The target is a pyridoxamine 5'-phosphate oxidase N-terminal domain-containing protein from the Parcubacteria group.

Target sequence: MNPKILAFLEKERVCVLSGIIPKGGSHSSTVHYSHGVNPLRFFFQTWDESMKVEALQKGTDKRASVVVGFSEQDNLTLQMRGALRVVSSPEELEAVYKIHFKKHPFAEKYKNEHTVVIEFTPTWWRYTDFNTTPETIIDME

Starting binder sequence: ERREIMSLSDYLALWDAIEAEAEARLDDPELGEDDPIYVLFPMDSTSFVDENGRLMVEVLFGDVKLTKN

All structures and outcomes described here are computed predictions, not experimental measurements.

## Mutant 1: Leu8Val/Glu23Gln

The binder bearing Leu8Val/Glu23Gln is predicted to engage the target more tightly than the starting design does. In the binder's first helix, Val8 keeps leucine's contact with target Phe70, while Gln23 meets target Phe106, where glutamate had no steady partner. Elsewhere, binder Leu12 reaches target Arg13 and binder Val57 reaches target Thr30, although binder Thr67 loses a backbone hydrogen bond. Neither swap can be credited alone, and the pair becomes the current lead.

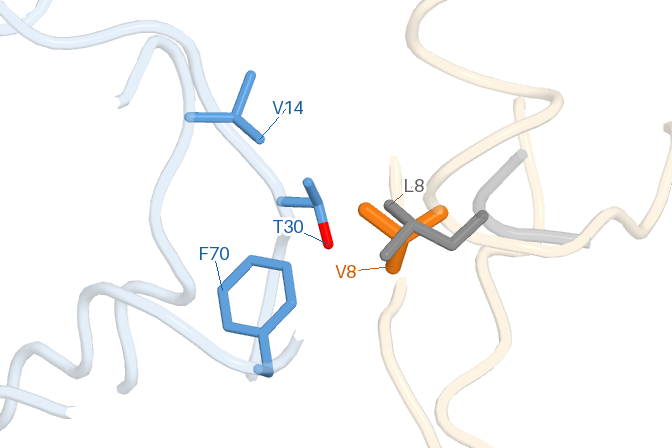
Leu8Val near target Val14, Thr30 and Phe70, with the old side chain in gray, the new in orange and target residues in blue. Dashes in these pictures mark polar contacts in a single prediction; the discussion ignores those that don't recur across predictions.

## Mutant 2: Leu26Ala/Leu55Tyr

Leu26Ala/Leu55Tyr, when placed in the current lead, shifts predicted binding very unfavorably, and no reliable complex emerges. Helical Leu26 only grazes target Lys109, whereas Leu55, in the binder's third strand, rests against target Phe70. Tyrosine may crowd that spot, or alanine may leave the helix poorly supported.

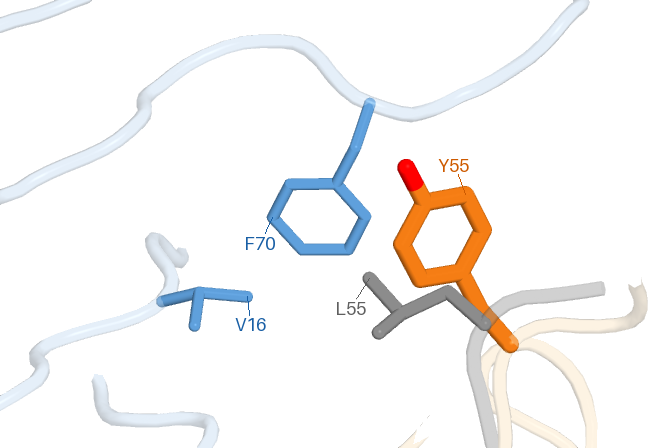
Leu55Tyr near target Val16 and Phe70.

## Mutant 3: Glu19Leu/Leu66Ala

The computed outcome for Glu19Leu/Leu66Ala, against the current lead, is a large loss, with the binder's position left uncertain. Helical Glu19 lies against target Phe106, and Leu66, in the third strand, covers target Phe106 and Tyr110. Alanine plausibly exposes these rings, though removing the acid may also matter.

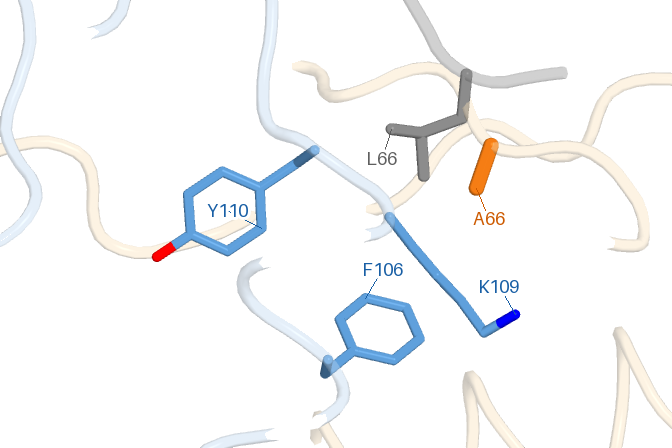
Leu66Ala near target Phe106, Lys109 and Tyr110.

## Mutant 4: Val8Ala/Ser45Tyr

Val8Ala/Ser45Tyr is expected to leave the binder binding much less tightly, without a dependable docking arrangement. Val8 contacts target Phe70, and Ser45, in the second strand, hydrogen-bonds to target His27 and the Thr30 backbone. Such a close approach probably leaves little room for tyrosine, but the shortened residue 8 could contribute.

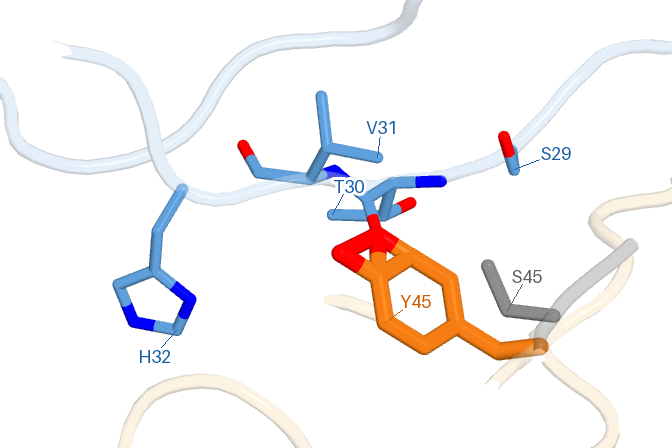
Ser45Tyr near target Ser29, Thr30, Val31 and His32.

## Mutant 5: Met43Lys

The modeled complex suggests that Met43Lys, versus the current lead, tightens binding. Like methionine, this second-strand lysine lies against target Trp47, but it adds a salt bridge to target Glu49. Its hydrocarbon stem and charged tip appear well matched to a ring with an acid nearby. The swap joins the current lead.

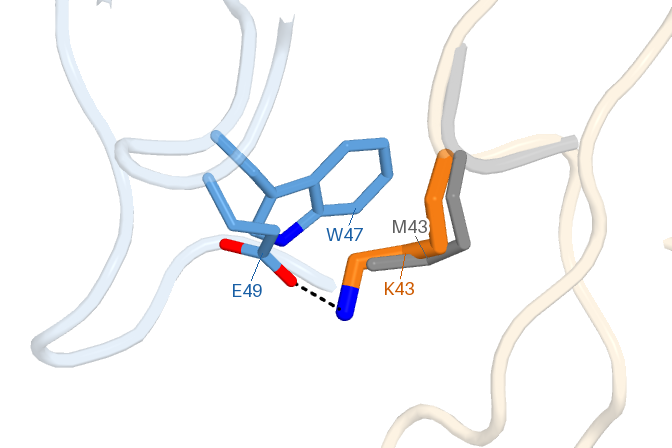
Met43Lys near target Trp47 and Glu49.

## Mutant 6: Leu12Tyr/Asp44Tyr

Per the model, Leu12Tyr/Asp44Tyr probably lowers affinity greatly, and the binder cannot be placed with assurance. Helical Leu12 sits against target Arg13 and Val14. Second-strand Asp44 touches target Ser50, hydrogen-bonds to the Met51 backbone and pairs with Lys52. Tyrosine cannot reproduce that salt bridge and may be too bulky at either site.

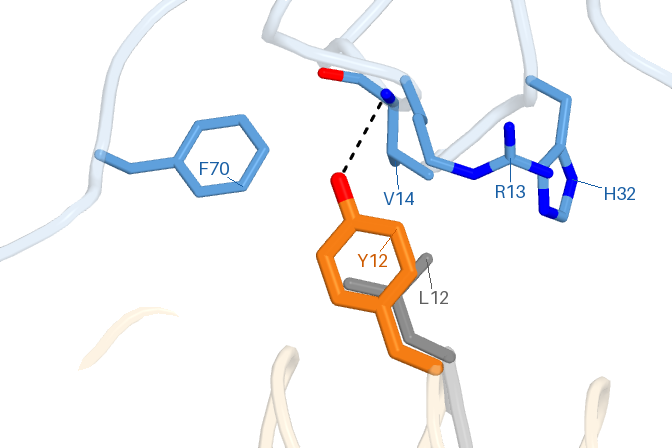
Leu12Tyr near target Arg13, Val14, His32 and Phe70.

## Mutant 7: Asp44Asn/Thr46Ala

The binder bearing Asp44Asn/Thr46Ala is predicted to engage the target less tightly than the current lead does. Asn44 only brushes target Ser50, Met51 and Lys52, losing aspartate's hydrogen bond and salt bridge. Ala46 gives up most of threonine's contact with target His27. Because asparagine nearly matches aspartate in shape, charge probably matters at 44, although the two effects are not separated.

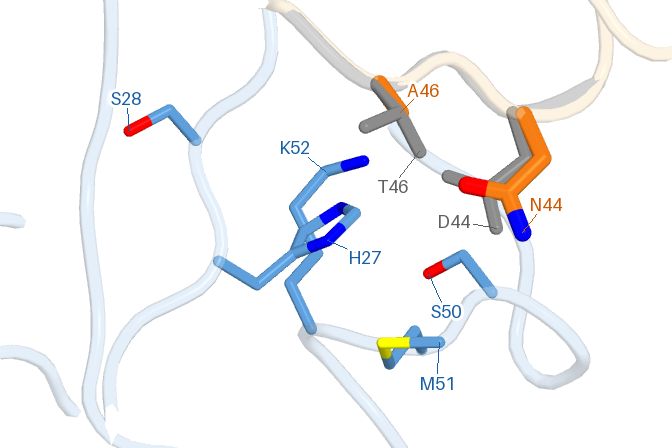
Asp44Asn/Thr46Ala near target His27, Ser28, Ser50, Met51 and Lys52.

## Mutant 8: Asp44Asn/Leu66Gln

Asp44Asn/Leu66Gln, introduced into the current lead, shifts predicted binding sharply for the worse and yields no trustworthy complex. Besides removing the charge facing target Lys52, it puts a polar amide where leucine covers target Phe106 and Tyr110. The milder result of mutant 7, which shares Asn44, suggests that position 66 needs a hydrophobic side chain.

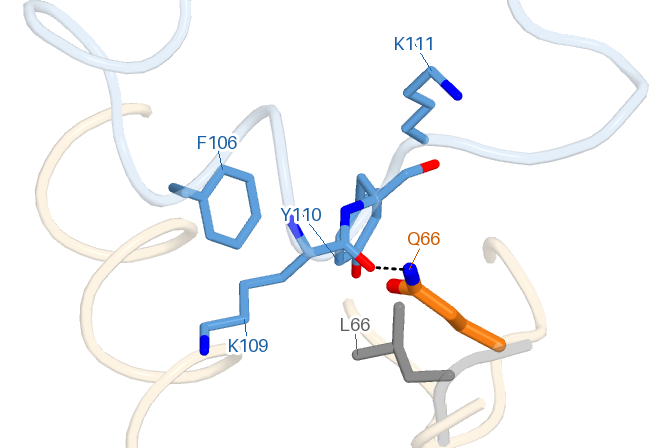
Leu66Gln near target Phe106, Lys109, Tyr110 and Lys111.

## Mutant 9: Asp16Asn

For Asp16Asn, with the current lead as the comparison, the computed outcome is a loss. Helical Asp16 forms a salt bridge with target Arg13, whereas asparagine finds no lasting partner. Binder Tyr11, Leu12 and Val64 also lose interactions, so the charge pair may help seat the binder as a whole.

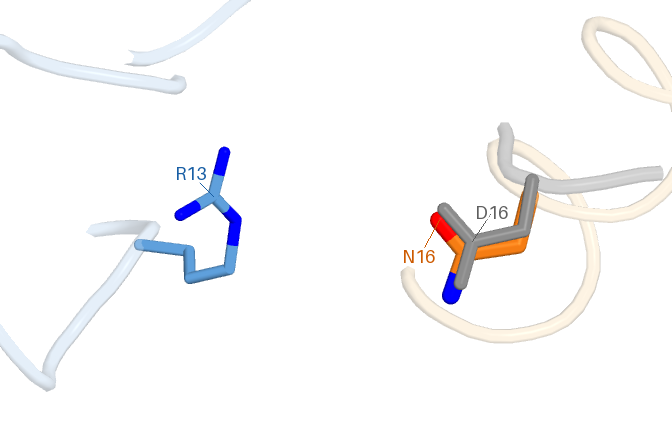
Asp16Asn near target Arg13.

## Mutant 10: Leu12Met/Gln23Phe

Leu12Met/Gln23Phe probably leaves the binder binding far less tightly, according to the prediction. Met12 keeps target Val14 but loses Arg13, while Phe23 meets target Phe106 as glutamine does. Binder Trp15 and Leu26 gain contacts, but the Asp16 salt bridge and the Ser45 bond to target His27 disappear. Hydrophobic gains apparently fail to offset these polar losses.

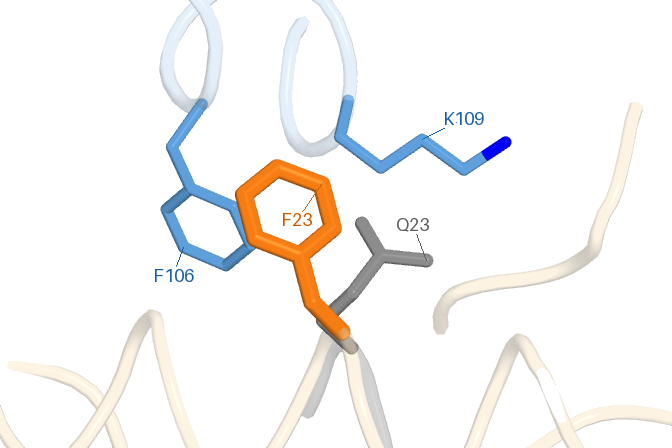
Gln23Phe near target Phe106 and Lys109.

## Mutant 11: Tyr11Ser/Lys43Met

Modeling suggests that Tyr11Ser/Lys43Met loosens binding severely relative to the current lead, leaving the complex unresolved. Helical Tyr11 rests on target Thr30 and hydrogen-bonds to its backbone, a reach serine probably lacks. Met43 forfeits the salt bridge to target Glu49, but mutant 1 docks with that same methionine, which implicates Tyr11Ser in the collapse.

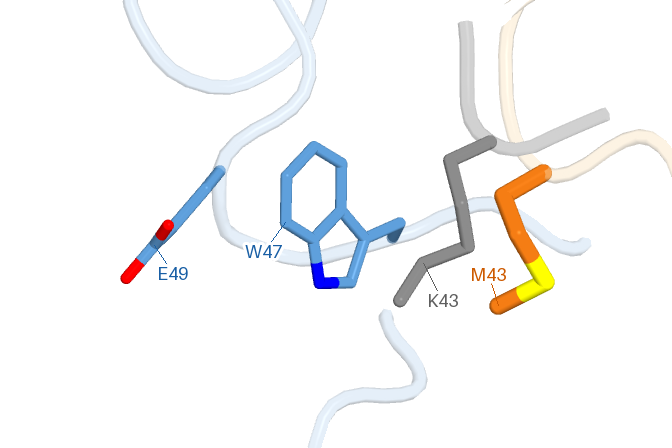
Lys43Met near target Trp47 and Glu49.

## Mutant 12: Trp15Met/Thr46His

Per the model, Trp15Met/Thr46His probably reduces affinity substantially. Helical Trp15 spans target His32 and Tyr110, whereas methionine reaches only His32. His46 retains threonine's contact with target His27. Binder Leu26 and Leu66 gain target Lys109, while binder Tyr11, Leu12 and Gln23 lose interactions. Losing the broad indole ring is a plausible cause, though that swap is not tested alone.

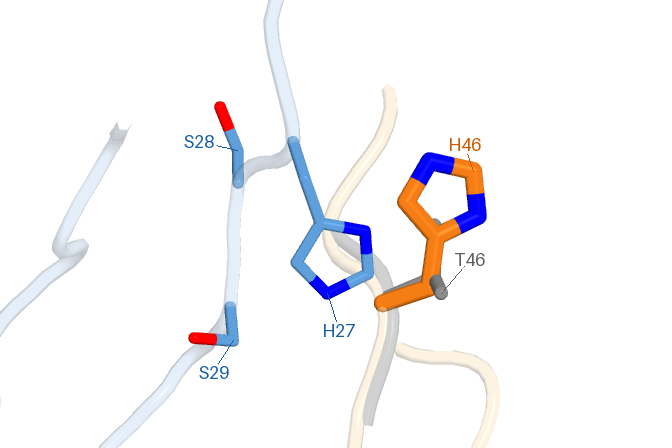
Thr46His near target His27, Ser28 and Ser29.

## Mutant 13: Phe41Glu

The binder bearing Phe41Glu is expected to hold the target less tightly than the current lead does. Second-strand Phe41 contacts target Phe106 and Tyr110, and glutamate keeps only Tyr110. Binder Tyr11, Leu12 and Gln23 lose interactions despite gains elsewhere. A charge is probably costly to bury among these rings.

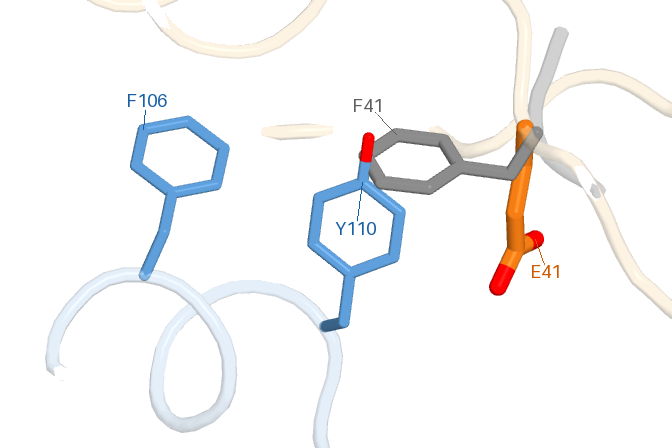
Phe41Glu near target Phe106 and Tyr110.

## Mutant 14: Asp16Trp/Phe41Leu

Asp16Trp/Phe41Leu, when placed in the current lead, shifts predicted binding unfavorably. Trp16 makes no stable contact in place of the salt bridge to target Arg13, and binder Leu12 also loses that arginine. Leu41 keeps target Tyr110 and trades Phe106 for Trp47. Since removing the acid alone is unfavorable in mutant 9, leucine need not be responsible.

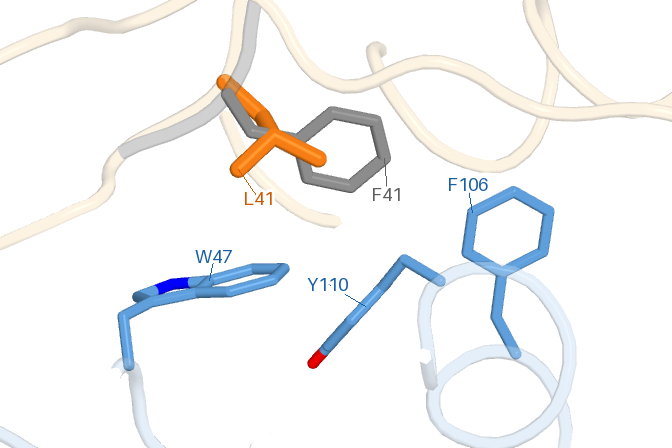
Phe41Leu near target Trp47, Phe106 and Tyr110.

## Mutant 15: Leu55Pro

The computed outcome for Leu55Pro, against the current lead, is roughly a wash. Leucine touches target Val16 and Phe70, while proline keeps only Phe70. A compact nonpolar residue seems sufficient here, but the current lead retains leucine.

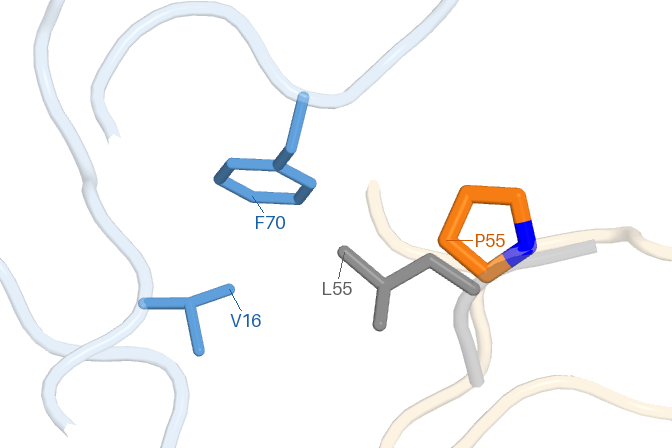
Leu55Pro near target Val16 and Phe70.

## Mutant 16: Leu26Asn

Leu26Asn is predicted to leave the binder binding far less tightly, with no credible placement on the target. Leucine's faint contact with target Lys109 does not explain so large an effect. It may instead support the binder's own fold, a reading that also fits the alanine in mutant 2.

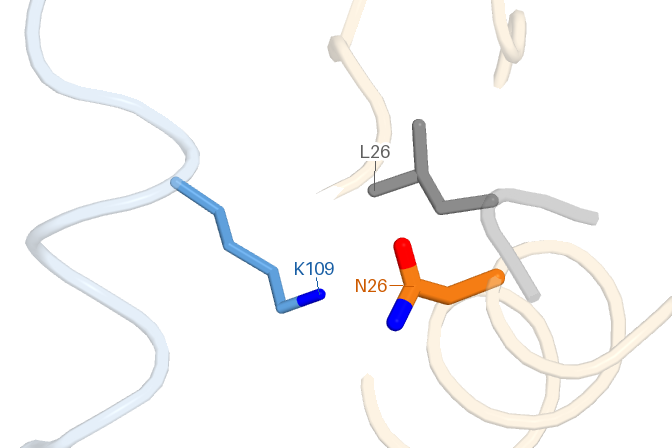
Leu26Asn near target Lys109.

## Mutant 17: Glu19Asp/Phe41Val

The modeled complex suggests that Glu19Asp/Phe41Val, versus the current lead, tightens binding. Asp19 keeps glutamate's contact with target Phe106, adds a salt bridge to Lys109, and both touches and hydrogen-bonds to Tyr110. Val41 retains target Tyr110 and exchanges Phe106 for Trp47.

Binder Trp15 now reaches target Phe106 as Ala22 and Gln23 leave it, Gln23 hydrogen-bonds to target Lys109, and Leu26 settles against that lysine. Binder Tyr11 loses its hydrogen bond. The two smaller side chains may allow a better fit around this target helix, although neither is isolated. Both enter the current lead.

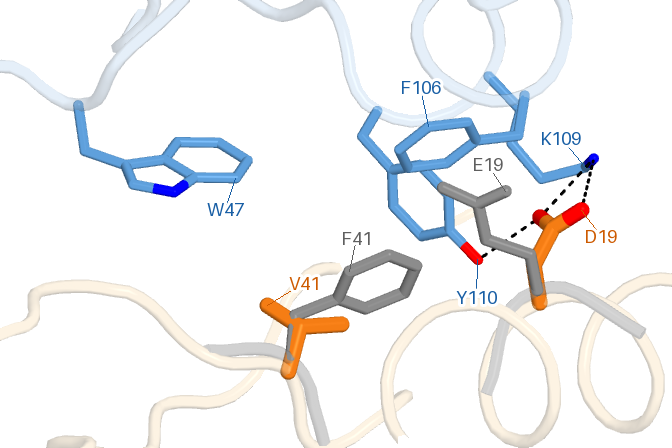
Glu19Asp/Phe41Val near target Trp47, Phe106, Lys109 and Tyr110.

## Mutant 18: Ser45Val

Per the model, Ser45Val probably lowers affinity. Serine's hydrogen bonds to target His27 and Thr30 give way to marginal contact along that strand, and binder Asp44 loses its salt bridge to target Lys52. Valine lacks a hydroxyl and is branched, so it may hold the strands apart, consistent with the tyrosine in mutant 4.

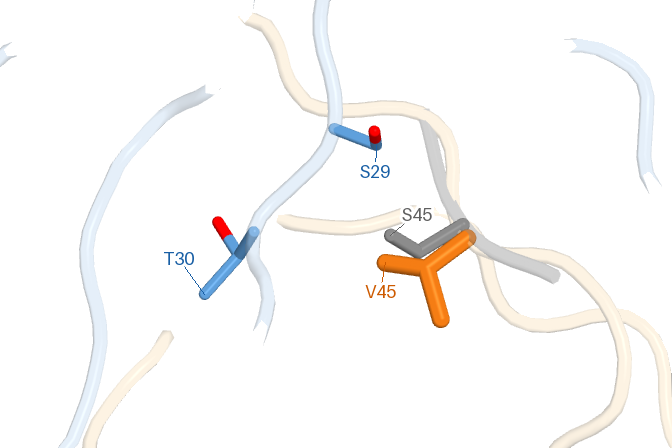
Ser45Val near target Ser29 and Thr30.

## Mutant 19: Leu12Met

The binder bearing Leu12Met is predicted to engage the target about as tightly as the current lead does, and the swap is not kept. Both side chains lie against target Arg13 and Val14. This tolerance points toward Gln23Phe as the liability in mutant 10, although the backgrounds differ.

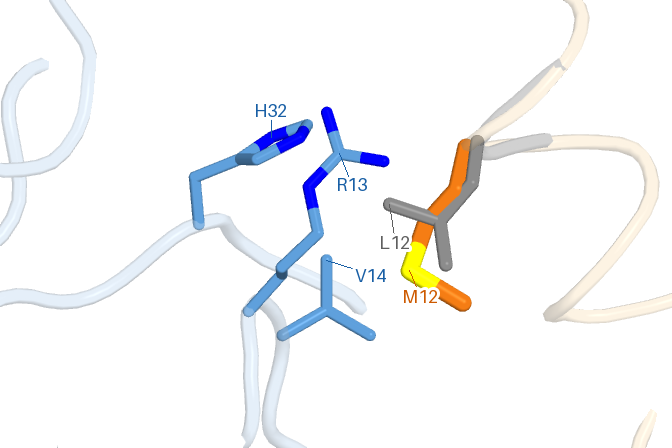
Leu12Met near target Arg13, Val14 and His32.

## The final design and the target's preferences

Mutant 17 is the best overall, carrying Leu8Val/Glu19Asp/Glu23Gln/Phe41Val/Met43Lys. Its interface is modeled with confidence, and its predicted binding far exceeds that of the starting design.

Final binder sequence: ERREIMSVSDYLALWDAIDAEAQARLDDPELGEDDPIYVLVPKDSTSFVDENGRLMVEVLFGDVKLTKN

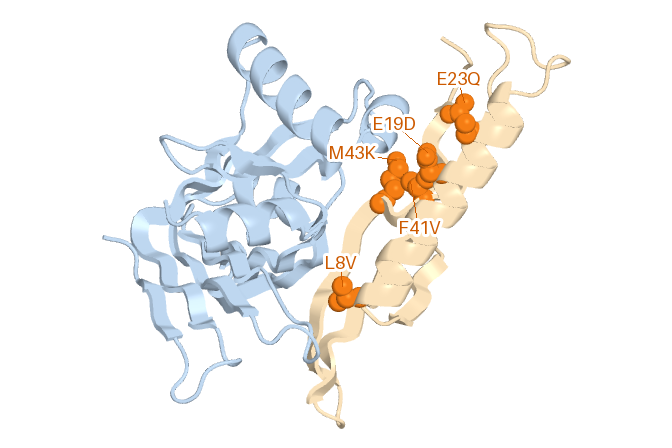
The final complex, with the target in pale blue, the binder in pale orange and side chains that differ from the start as orange spheres.

The predictions favor a binder that complements the target's exposed charges: Asp16 for target Arg13, Asp44 for target Lys52, Lys43 for target Glu49 and, with less direct evidence, Asp19 for target Lys109, supported by binder Gln23. Along the target strand from His27 to Thr30, they favor small hydroxyl-bearing residues. Binder Ser45 and Thr46 sit here, as does Ser47, which hydrogen-bonds to target Ser28 and Thr30 but is never varied.

The remaining surface appears to want hydrophobic cover. Binder Tyr11 lies over target Thr30, and binder Trp15 spans target His32, Phe106 and Tyr110. Aliphatic residues at binder positions 41 and 66 meet target Tyr110, with Val41 also reaching Trp47. Leucine or methionine serves at binder position 12, and leucine or proline at 55.

The predictions argue against neutralizing Asp16 or Asp44, enlarging Ser45, placing an acid at 41, or replacing Leu26 despite its modest contact. Shrinking Tyr11 is also disfavored, as are, on the evidence of paired swaps, a smaller residue at 15, an aromatic at 23, and a small or polar residue at 66.